The target was the ESAT-6-like protein from Nocardia.

Target sequence: MSTPEPAVSADLEQVKALGVTALGIANQCRDGLTALEADVREVLEGWTGNNSDAFSAGWDEFHQGAVEVWDALVELASKLGVTADTLRTTDQTSATGTSLNMT

Starting minibinder sequence: MFEYLFSILAPAKSVVLQLLEIHERNREEVKDSDPEMFAKVEDILRTIDRTLYLIDRATSSLERLYGAAKAAN

Predicted starting complex, target first:
Amino acid sequence: MSTPEPAVSADLEQVKALGVTALGIANQCRDGLTALEADVREVLEGWTGNNSDAFSAGWDEFHQGAVEVWDALVELASKLGVTADTLRTTDQTSATGTSLNMT
Amino acid sequence: MFEYLFSILAPAKSVVLQLLEIHERNREEVKDSDPEMFAKVEDILRTIDRTLYLIDRATSSLERLYGAAKAAN
Repeated sequence: MSTPEPAVSADLEQVKALGVTALGIANQCRDGLTALEADVREVLEGWTGNNSDAFSAGWDEFHQGAVEVWDALVELASKLGVTADTLRTTDQTSATGTSLNMT
Repeated sequence: MFEYLFSILAPAKSVVLQLLEIHERNREEVKDSDPEMFAKVEDILRTIDRTLYLIDRATSSLERLYGAAKAAN
């Protein structure tokens, strides 16, 4: 049964799996960014001076960049056909297509 | 918390690089035979290139932030 499929067919399944992973990473990035923001706020509390200013500027730069990464990963997943609906309906992306049901 | 974010960015880059390899191959396969698919693959490749740029930039920003946090004790 394991006839080598055309590269396009094998690529579609791998691309979908990678898109699901990318969307999951985007969600982890958002959650991690929220948690780190609270830590940064505590670090900056009562801290002043040139080092505090540099840290705050670095945080602003990273925060903006991380939001852009999150947006880009979501956009990429969407172009690959993976969305929040896809995650809900195919949370086990290969569960039903395993076991060589094909004849 | 910095370690968690580093642990997210590296796999993100790896996933996007795998998508890059696949779509560069598919672009060549459809280049002259399927103009509509070629255009879709080209659009995806543009998004991939931007995503890789943003990941690298965010990684560099995180490294600077971590370095600043260490210097501050």

Nothing was measured in the lab; all structures and effects on binding are a model's predictions.

## Step 1: The N-terminus

The binder edit M1→S gave a better predicted binder than the starting design and became the parent sequence. Methionine had rested against target L36, whereas the small, polar serine only grazed target A35, L36 and D39. Binder F2 now reached L36, so shortening the first residue may have made room for its aromatic neighbor.

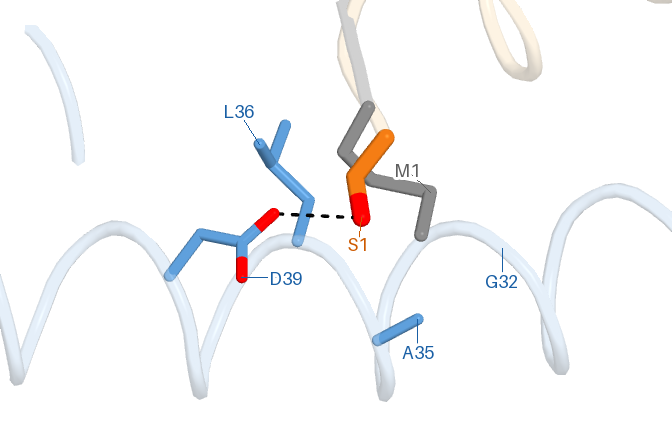
M1→S beside target A35, L36 and D39, with the old side chain gray, the new one orange and target residues blue. The close-ups each come from a single predicted structure, whose polar contacts are dashed; the description keeps to bonds found in a majority of the models.

## Step 2: Positions 19, 25 and 64

L19→F + R25→W + R64→K was predicted to diminish binding sharply and was dropped. In binder helix 1, F19 reached target G19 and A22 but lost leucine's contact with target V15. The salt bridges from binder R25 to target D11 and from binder R64 to target E61 disappeared. Either the bulkier ring or the lost charge pairing could have been responsible.

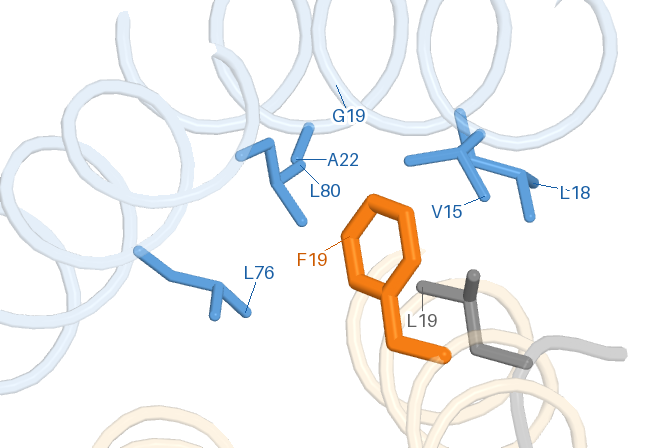
L19→F among target V15, L18, G19, A22, L76 and L80.

## Step 3: Position 8

I8→V outperformed the parent sequence in silico and was carried forward. Valine, one carbon smaller, kept this helix 1 position against target Q28 and C29, while the distant binder T47 gained packing with target K79. These contacts did not clearly explain the gain.

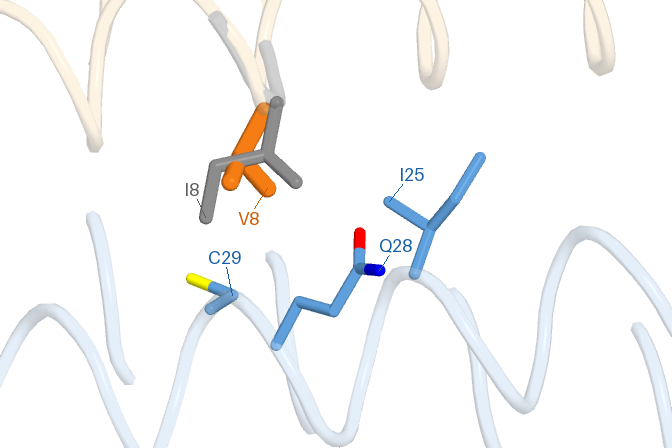
I8→V next to target I25, Q28 and C29.

## Step 4: Position 26

N26→L left predicted binding about the same, and the parent sequence stood. Asparagine had only brushed target V8 and D11, and leucine only brushed D11, suggesting that this part of helix 1 offered a hydrophobic side chain little burial.

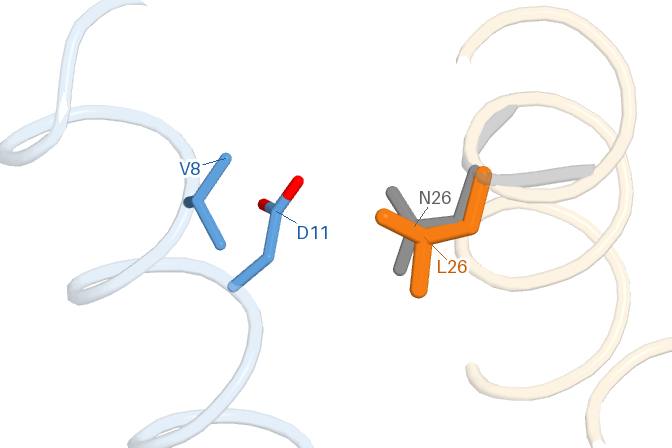
N26→L near target V8 and D11.

## Step 5: Positions 18, 19 and 47

Q18→F + L19→M + T47→H produced a poorer predicted binder and was not kept. Binder F18 still lay against target L18, but M19 lost target V15. In helix 2, H47 exchanged threonine's hydrogen bond to target K79 for one to the backbone of target A72, and nearby binder T51 lost target L73. No edit could be singled out as the cause.

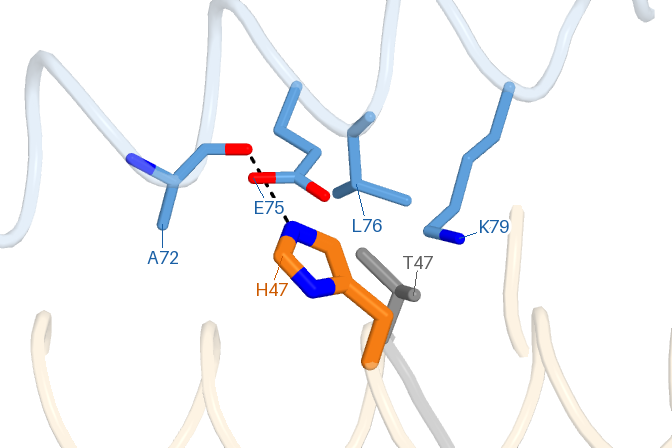
T47→H with target A72, E75, L76 and K79.

## Step 6: Position 29

E29→R was computed to be neutral and was not adopted. Glutamate had sat at the fringe of target A7 and V8. Arginine formed a salt bridge with target D11, which also gained a hydrogen bond from binder N26. Exposed polar pairs compete with water, which may be why these added so little.

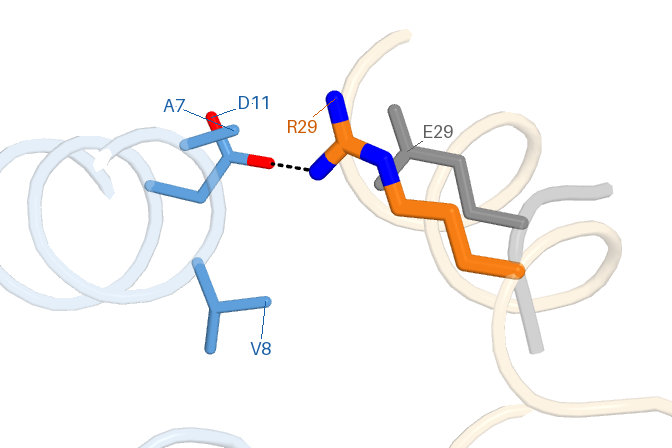
E29→R near target A7, V8 and D11.

## Step 7: Positions 62, 65 and 69

With L62→H + L65→Y + A69→L, the modelled interface deteriorated greatly, and the parent sequence was retained. This end of helix 2 faced the target's aromatic F55, W59 and F62. Binder H62 still met F62 and L69 still met F55, but Y65 lost leucine's contact with F62. Extra polarity or bulk may have suited this nonpolar patch poorly, although the edits were not separated.

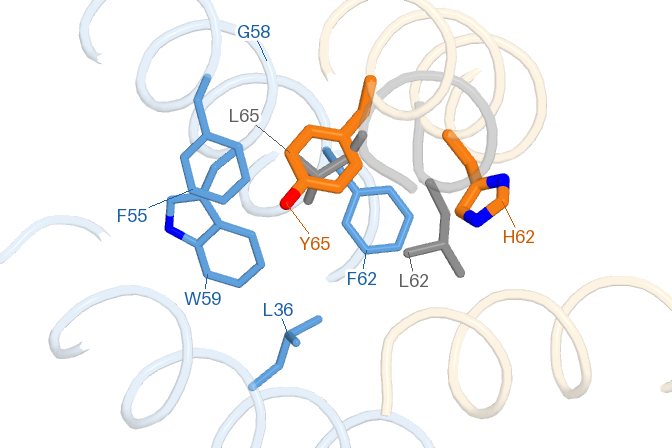
L65→Y + L62→H against target L36, F55, G58, W59 and F62.

## Step 8: Position 15

Binder V15→W underperformed by a wide margin in silico and was discarded. Tryptophan kept valine's contacts with target L18, T21 and A22 and extended to target I25, L73 and L76. However, binder V16 lost target L76, and binder L19 lost target V15. The large ring, midway along helix 1, probably gained its contacts by wedging its neighbors away from theirs.

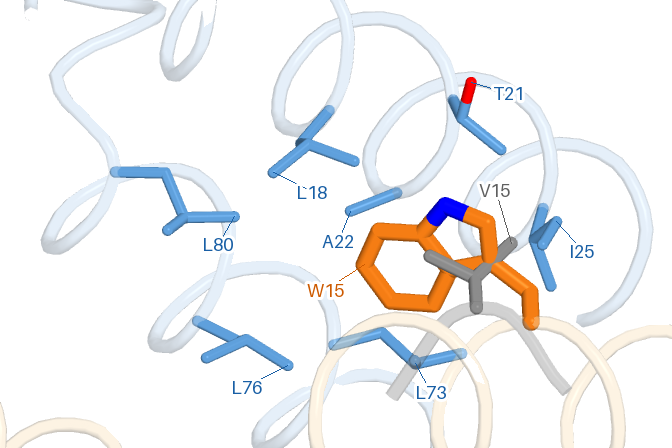
V15→W amid target L18, T21, A22, I25, L73 and L76.

## Step 9: Positions 5, 11 and 26

L5→M + P11→S + N26→L was predicted to boost binding, and all three edits entered the parent sequence. Binder M5 kept target G32 and F62 but gave up L36. S11 settled against target I25, which proline had only skimmed, and binder V15 also reached I25. L26 stayed peripheral.

Proline lacks the backbone NH used in helical hydrogen bonding, so its removal may have let helix 1 sit better. That edit was never isolated, however; only N26→L had been tried alone, with little effect.

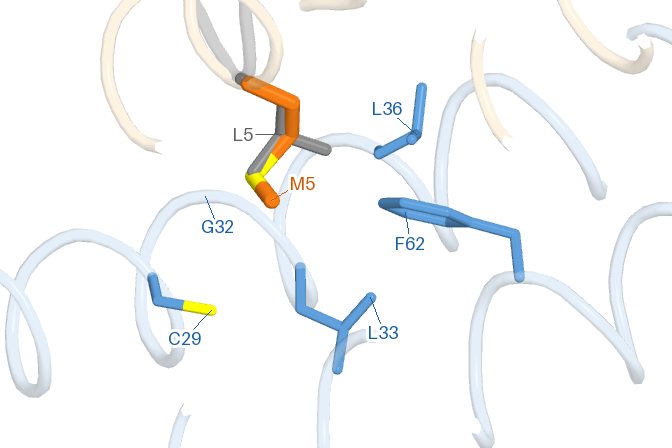
L5→M beside target C29, G32, L33, L36 and F62.

## Step 10: Positions 5, 15 and 57

M5→D + V15→Y + R57→N made a far poorer predicted binder and was rejected. Binder D5 lost target F62 and placed a charge beside the target's nonpolar L36. Y15 hydrogen-bonded to the backbone of target L18, but binder L19 lost target V15, as it had with tryptophan in step 8. N57 gave up the salt bridge to target E68. Charge burial and crowding were both plausible causes.

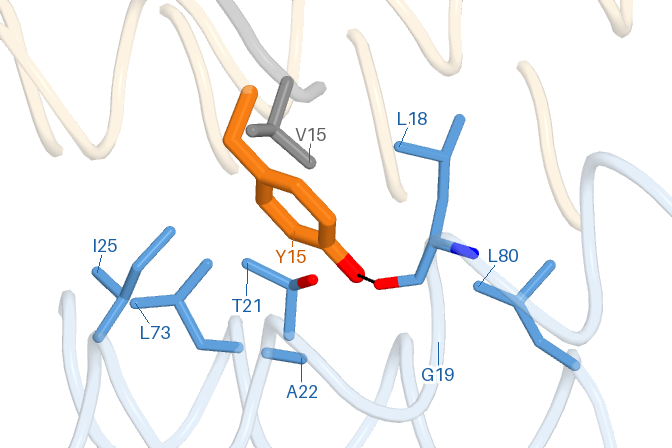
V15→Y among target L18, T21, A22 and I25.

## Step 11: Positions 1, 12 and 50

S1→L + A12→Q + R50→N was computed to be strongly unfavorable and was set aside. In the parent sequence, S1 by now hydrogen-bonded to target D39; leucine made only nonpolar contact, with target A35 and L36. Q12 pressed against target I25 and L73, which alanine had hardly reached, while binder V8, V15 and L19 lost some packing, possibly through crowding. N50 lost the salt bridge to target E75.

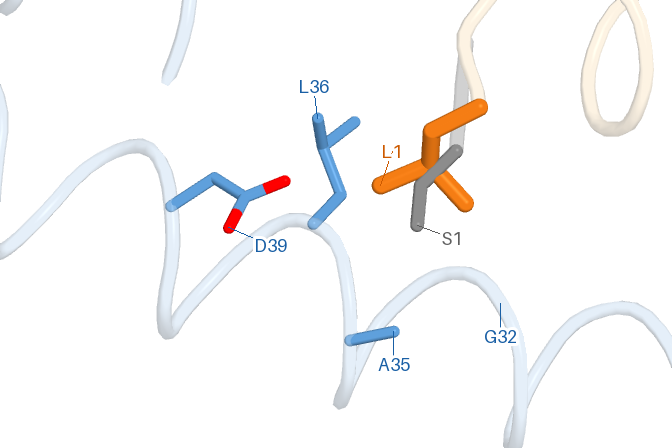
S1→L with target G32, A35, L36 and D39.

## Step 12: Positions 8, 55 and 65

V8→E + I55→L + L65→M underperformed in silico, leaving the parent sequence in place. Binder E8 kept target Q28 but lost C29, whereas L55 and M65 retained their predecessors' partners. Binder S11 also lost target I25, and L19 lost target L76. A charge at position 8 was one possible cause, though the changes of shape in helix 2 could have contributed.

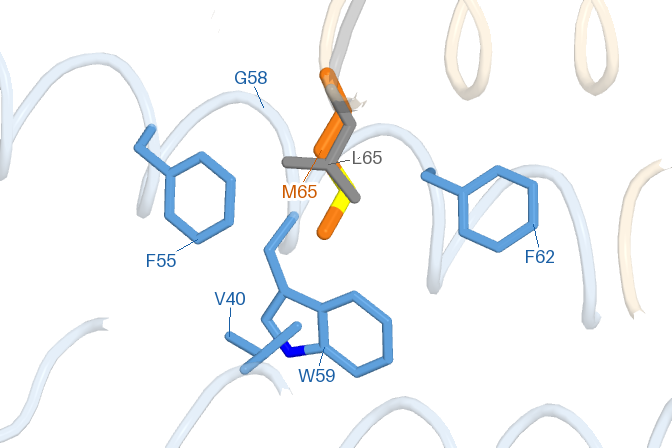
L65→M facing target F55, G58, W59 and F62.

## Step 13: Positions 19, 48 and 55

L19→V + I48→A + I55→A performed on a par with the parent sequence in silico and was not carried forward. Binder V19 kept target L18, L76 and L80 but lost target V15, while A48 and A55 scarcely reached target L76 and V69, respectively. The contacts did not explain why this much trimming was tolerated, but losing the contact from position 19 to target V15 was evidently not always costly.

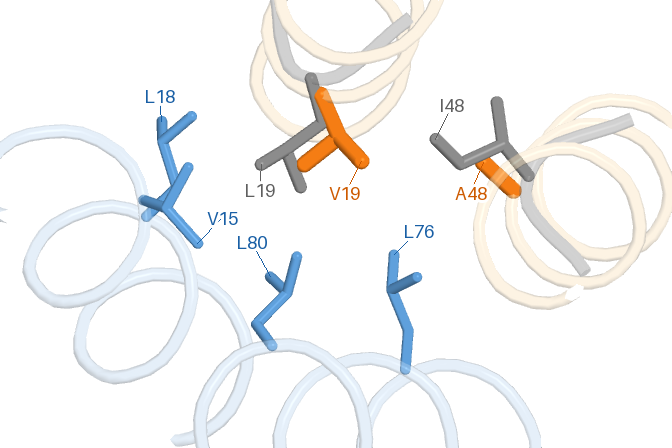
L19→V + I48→A near target V15, L18, L76 and L80.

## Step 14: Position 50

R50→A made no appreciable difference to predicted binding, so the parent sequence stayed. Alanine removed the salt bridge from helix 2 to target E75. That pairing appeared dispensable, which pointed toward the edits at positions 1 and 12 as likelier sources of the decline in step 11.

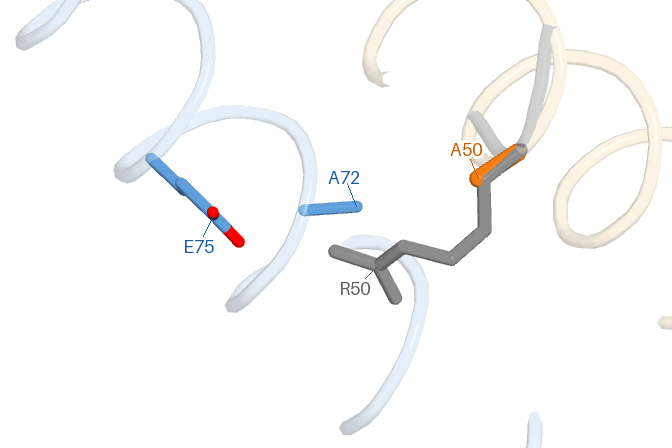
R50→A beside target A72 and E75.

## Step 15: Positions 11, 27 and 57

After S11→A + R27→E + R57→K, the modelled interface held steady, and the edits were not kept. Binder A11 lay against target I25 as serine had, suggesting that the hydroxyl was unnecessary. Position 27 had no lasting contact with the target in either form, and K57 did not maintain arginine's salt bridge to target E68.

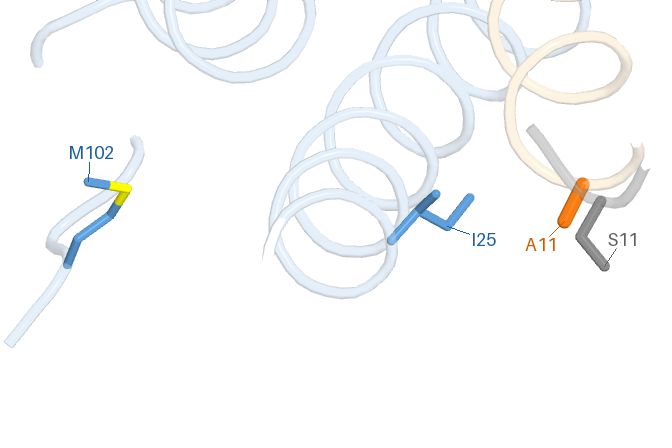
S11→A with target I25 and M102.

## Step 16: Position 44

I44→R gave a comparable predicted binder and did not replace the parent sequence. Arginine preserved this helix 2 position's packing with target K79 and L80 and added a hydrogen bond to the K79 backbone. Its long aliphatic stem probably stood in for isoleucine.

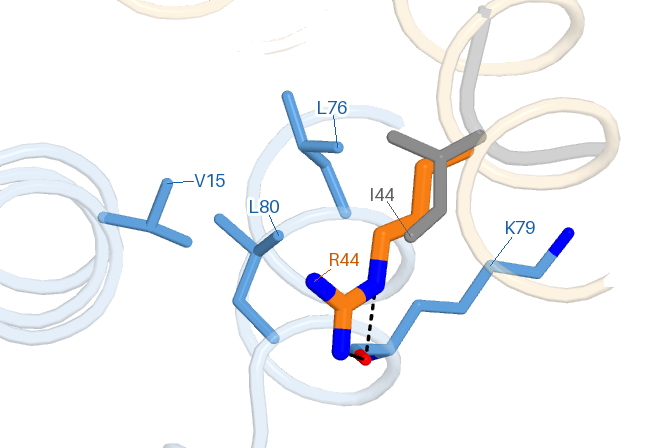
I44→R next to target L76, K79 and L80.

## Step 17: Position 8

Binder V8→T was computed to be about neutral and was not retained. Threonine, branched like valine and similar in size, still met target Q28 and C29, which also gained contact with binder Y4 and M5, respectively. Compact shape seemed to matter more here than a fully nonpolar surface.

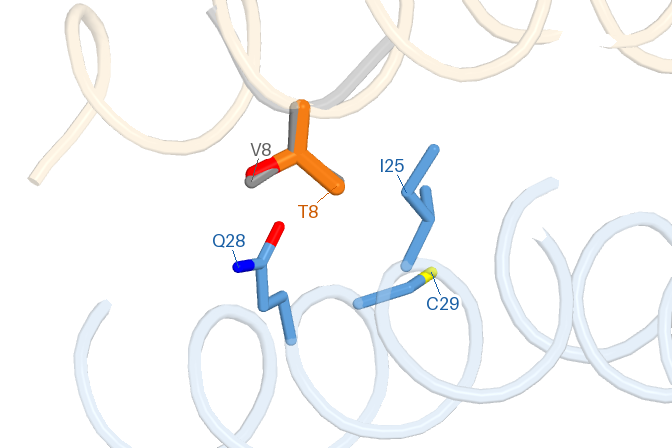
V8→T against target I25, Q28 and C29.

## Step 18: Position 57

R57→D left predicted binding essentially unchanged, and the parent sequence was kept. The salt bridge to target E68 vanished, and aspartate found no stable partner. Since even charge reversal was tolerated, R57→N was unlikely to have driven the decline in step 10.

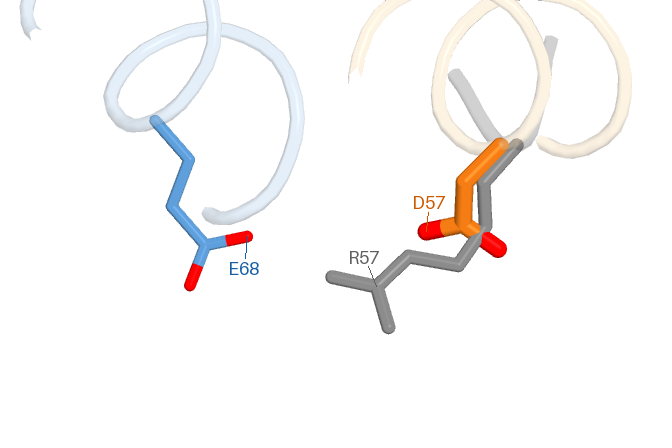
R57→D near target E68.

## The best design and the target's preferences

The best design overall came from step 9. It carried M1→S + L5→M + I8→V + P11→S + N26→L and was a far better predicted binder than the start, with a confidently modelled interface.

Final sequence: SFEYMFSVLASAKSVVLQLLEIHERLREEVKDSDPEMFAKVEDILRTIDRTLYLIDRATSSLERLYGAAKAAN

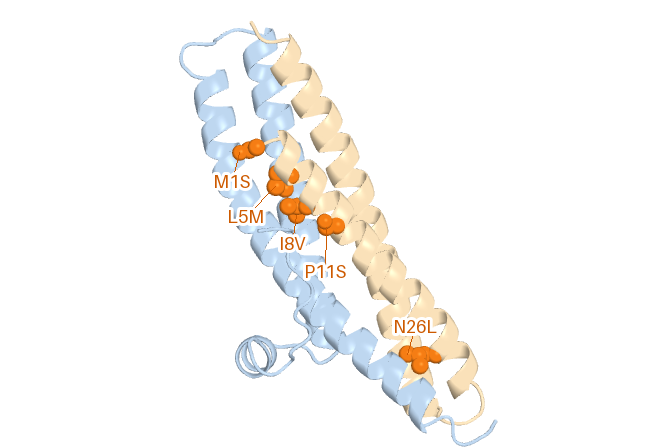
The final complex, with the target pale blue, the binder pale orange and side chains that differ from the start as orange spheres.

The predictions favored two helices presenting a mostly hydrophobic face of modestly sized side chains. In helix 1, binder M5 covered target G32 and F62, V8 met target Q28 and C29, and V15 and L19 lay along target L18, A22, I25, L76 and L80. In helix 2, binder L62, L65, A68 and A69 covered the target's aromatic patch around F55, W59 and F62.

Single edits gave the clearest predicted preferences: serine over methionine at binder position 1, near target D39; compact valine or threonine at 8; and valine over tryptophan at 15. Combined edits suggested, less firmly, a nonpolar residue at 5, serine or alanine rather than proline at 11, a small residue at 12, an aliphatic one at 19, and keeping L62, L65 and A69. Binder positions 26, 29, 44, 50 and 57 tolerated the single substitutions tried, and the salt bridges to target E68 and E75 were each dispensable; those from binder R25 and R64 were never tested alone. Above all, the predictions favored avoiding large aromatics at binder position 15 and, more tentatively, bulk at 12 or 19, negative charge at 5 or 8, and polar rings against the target's aromatic patch.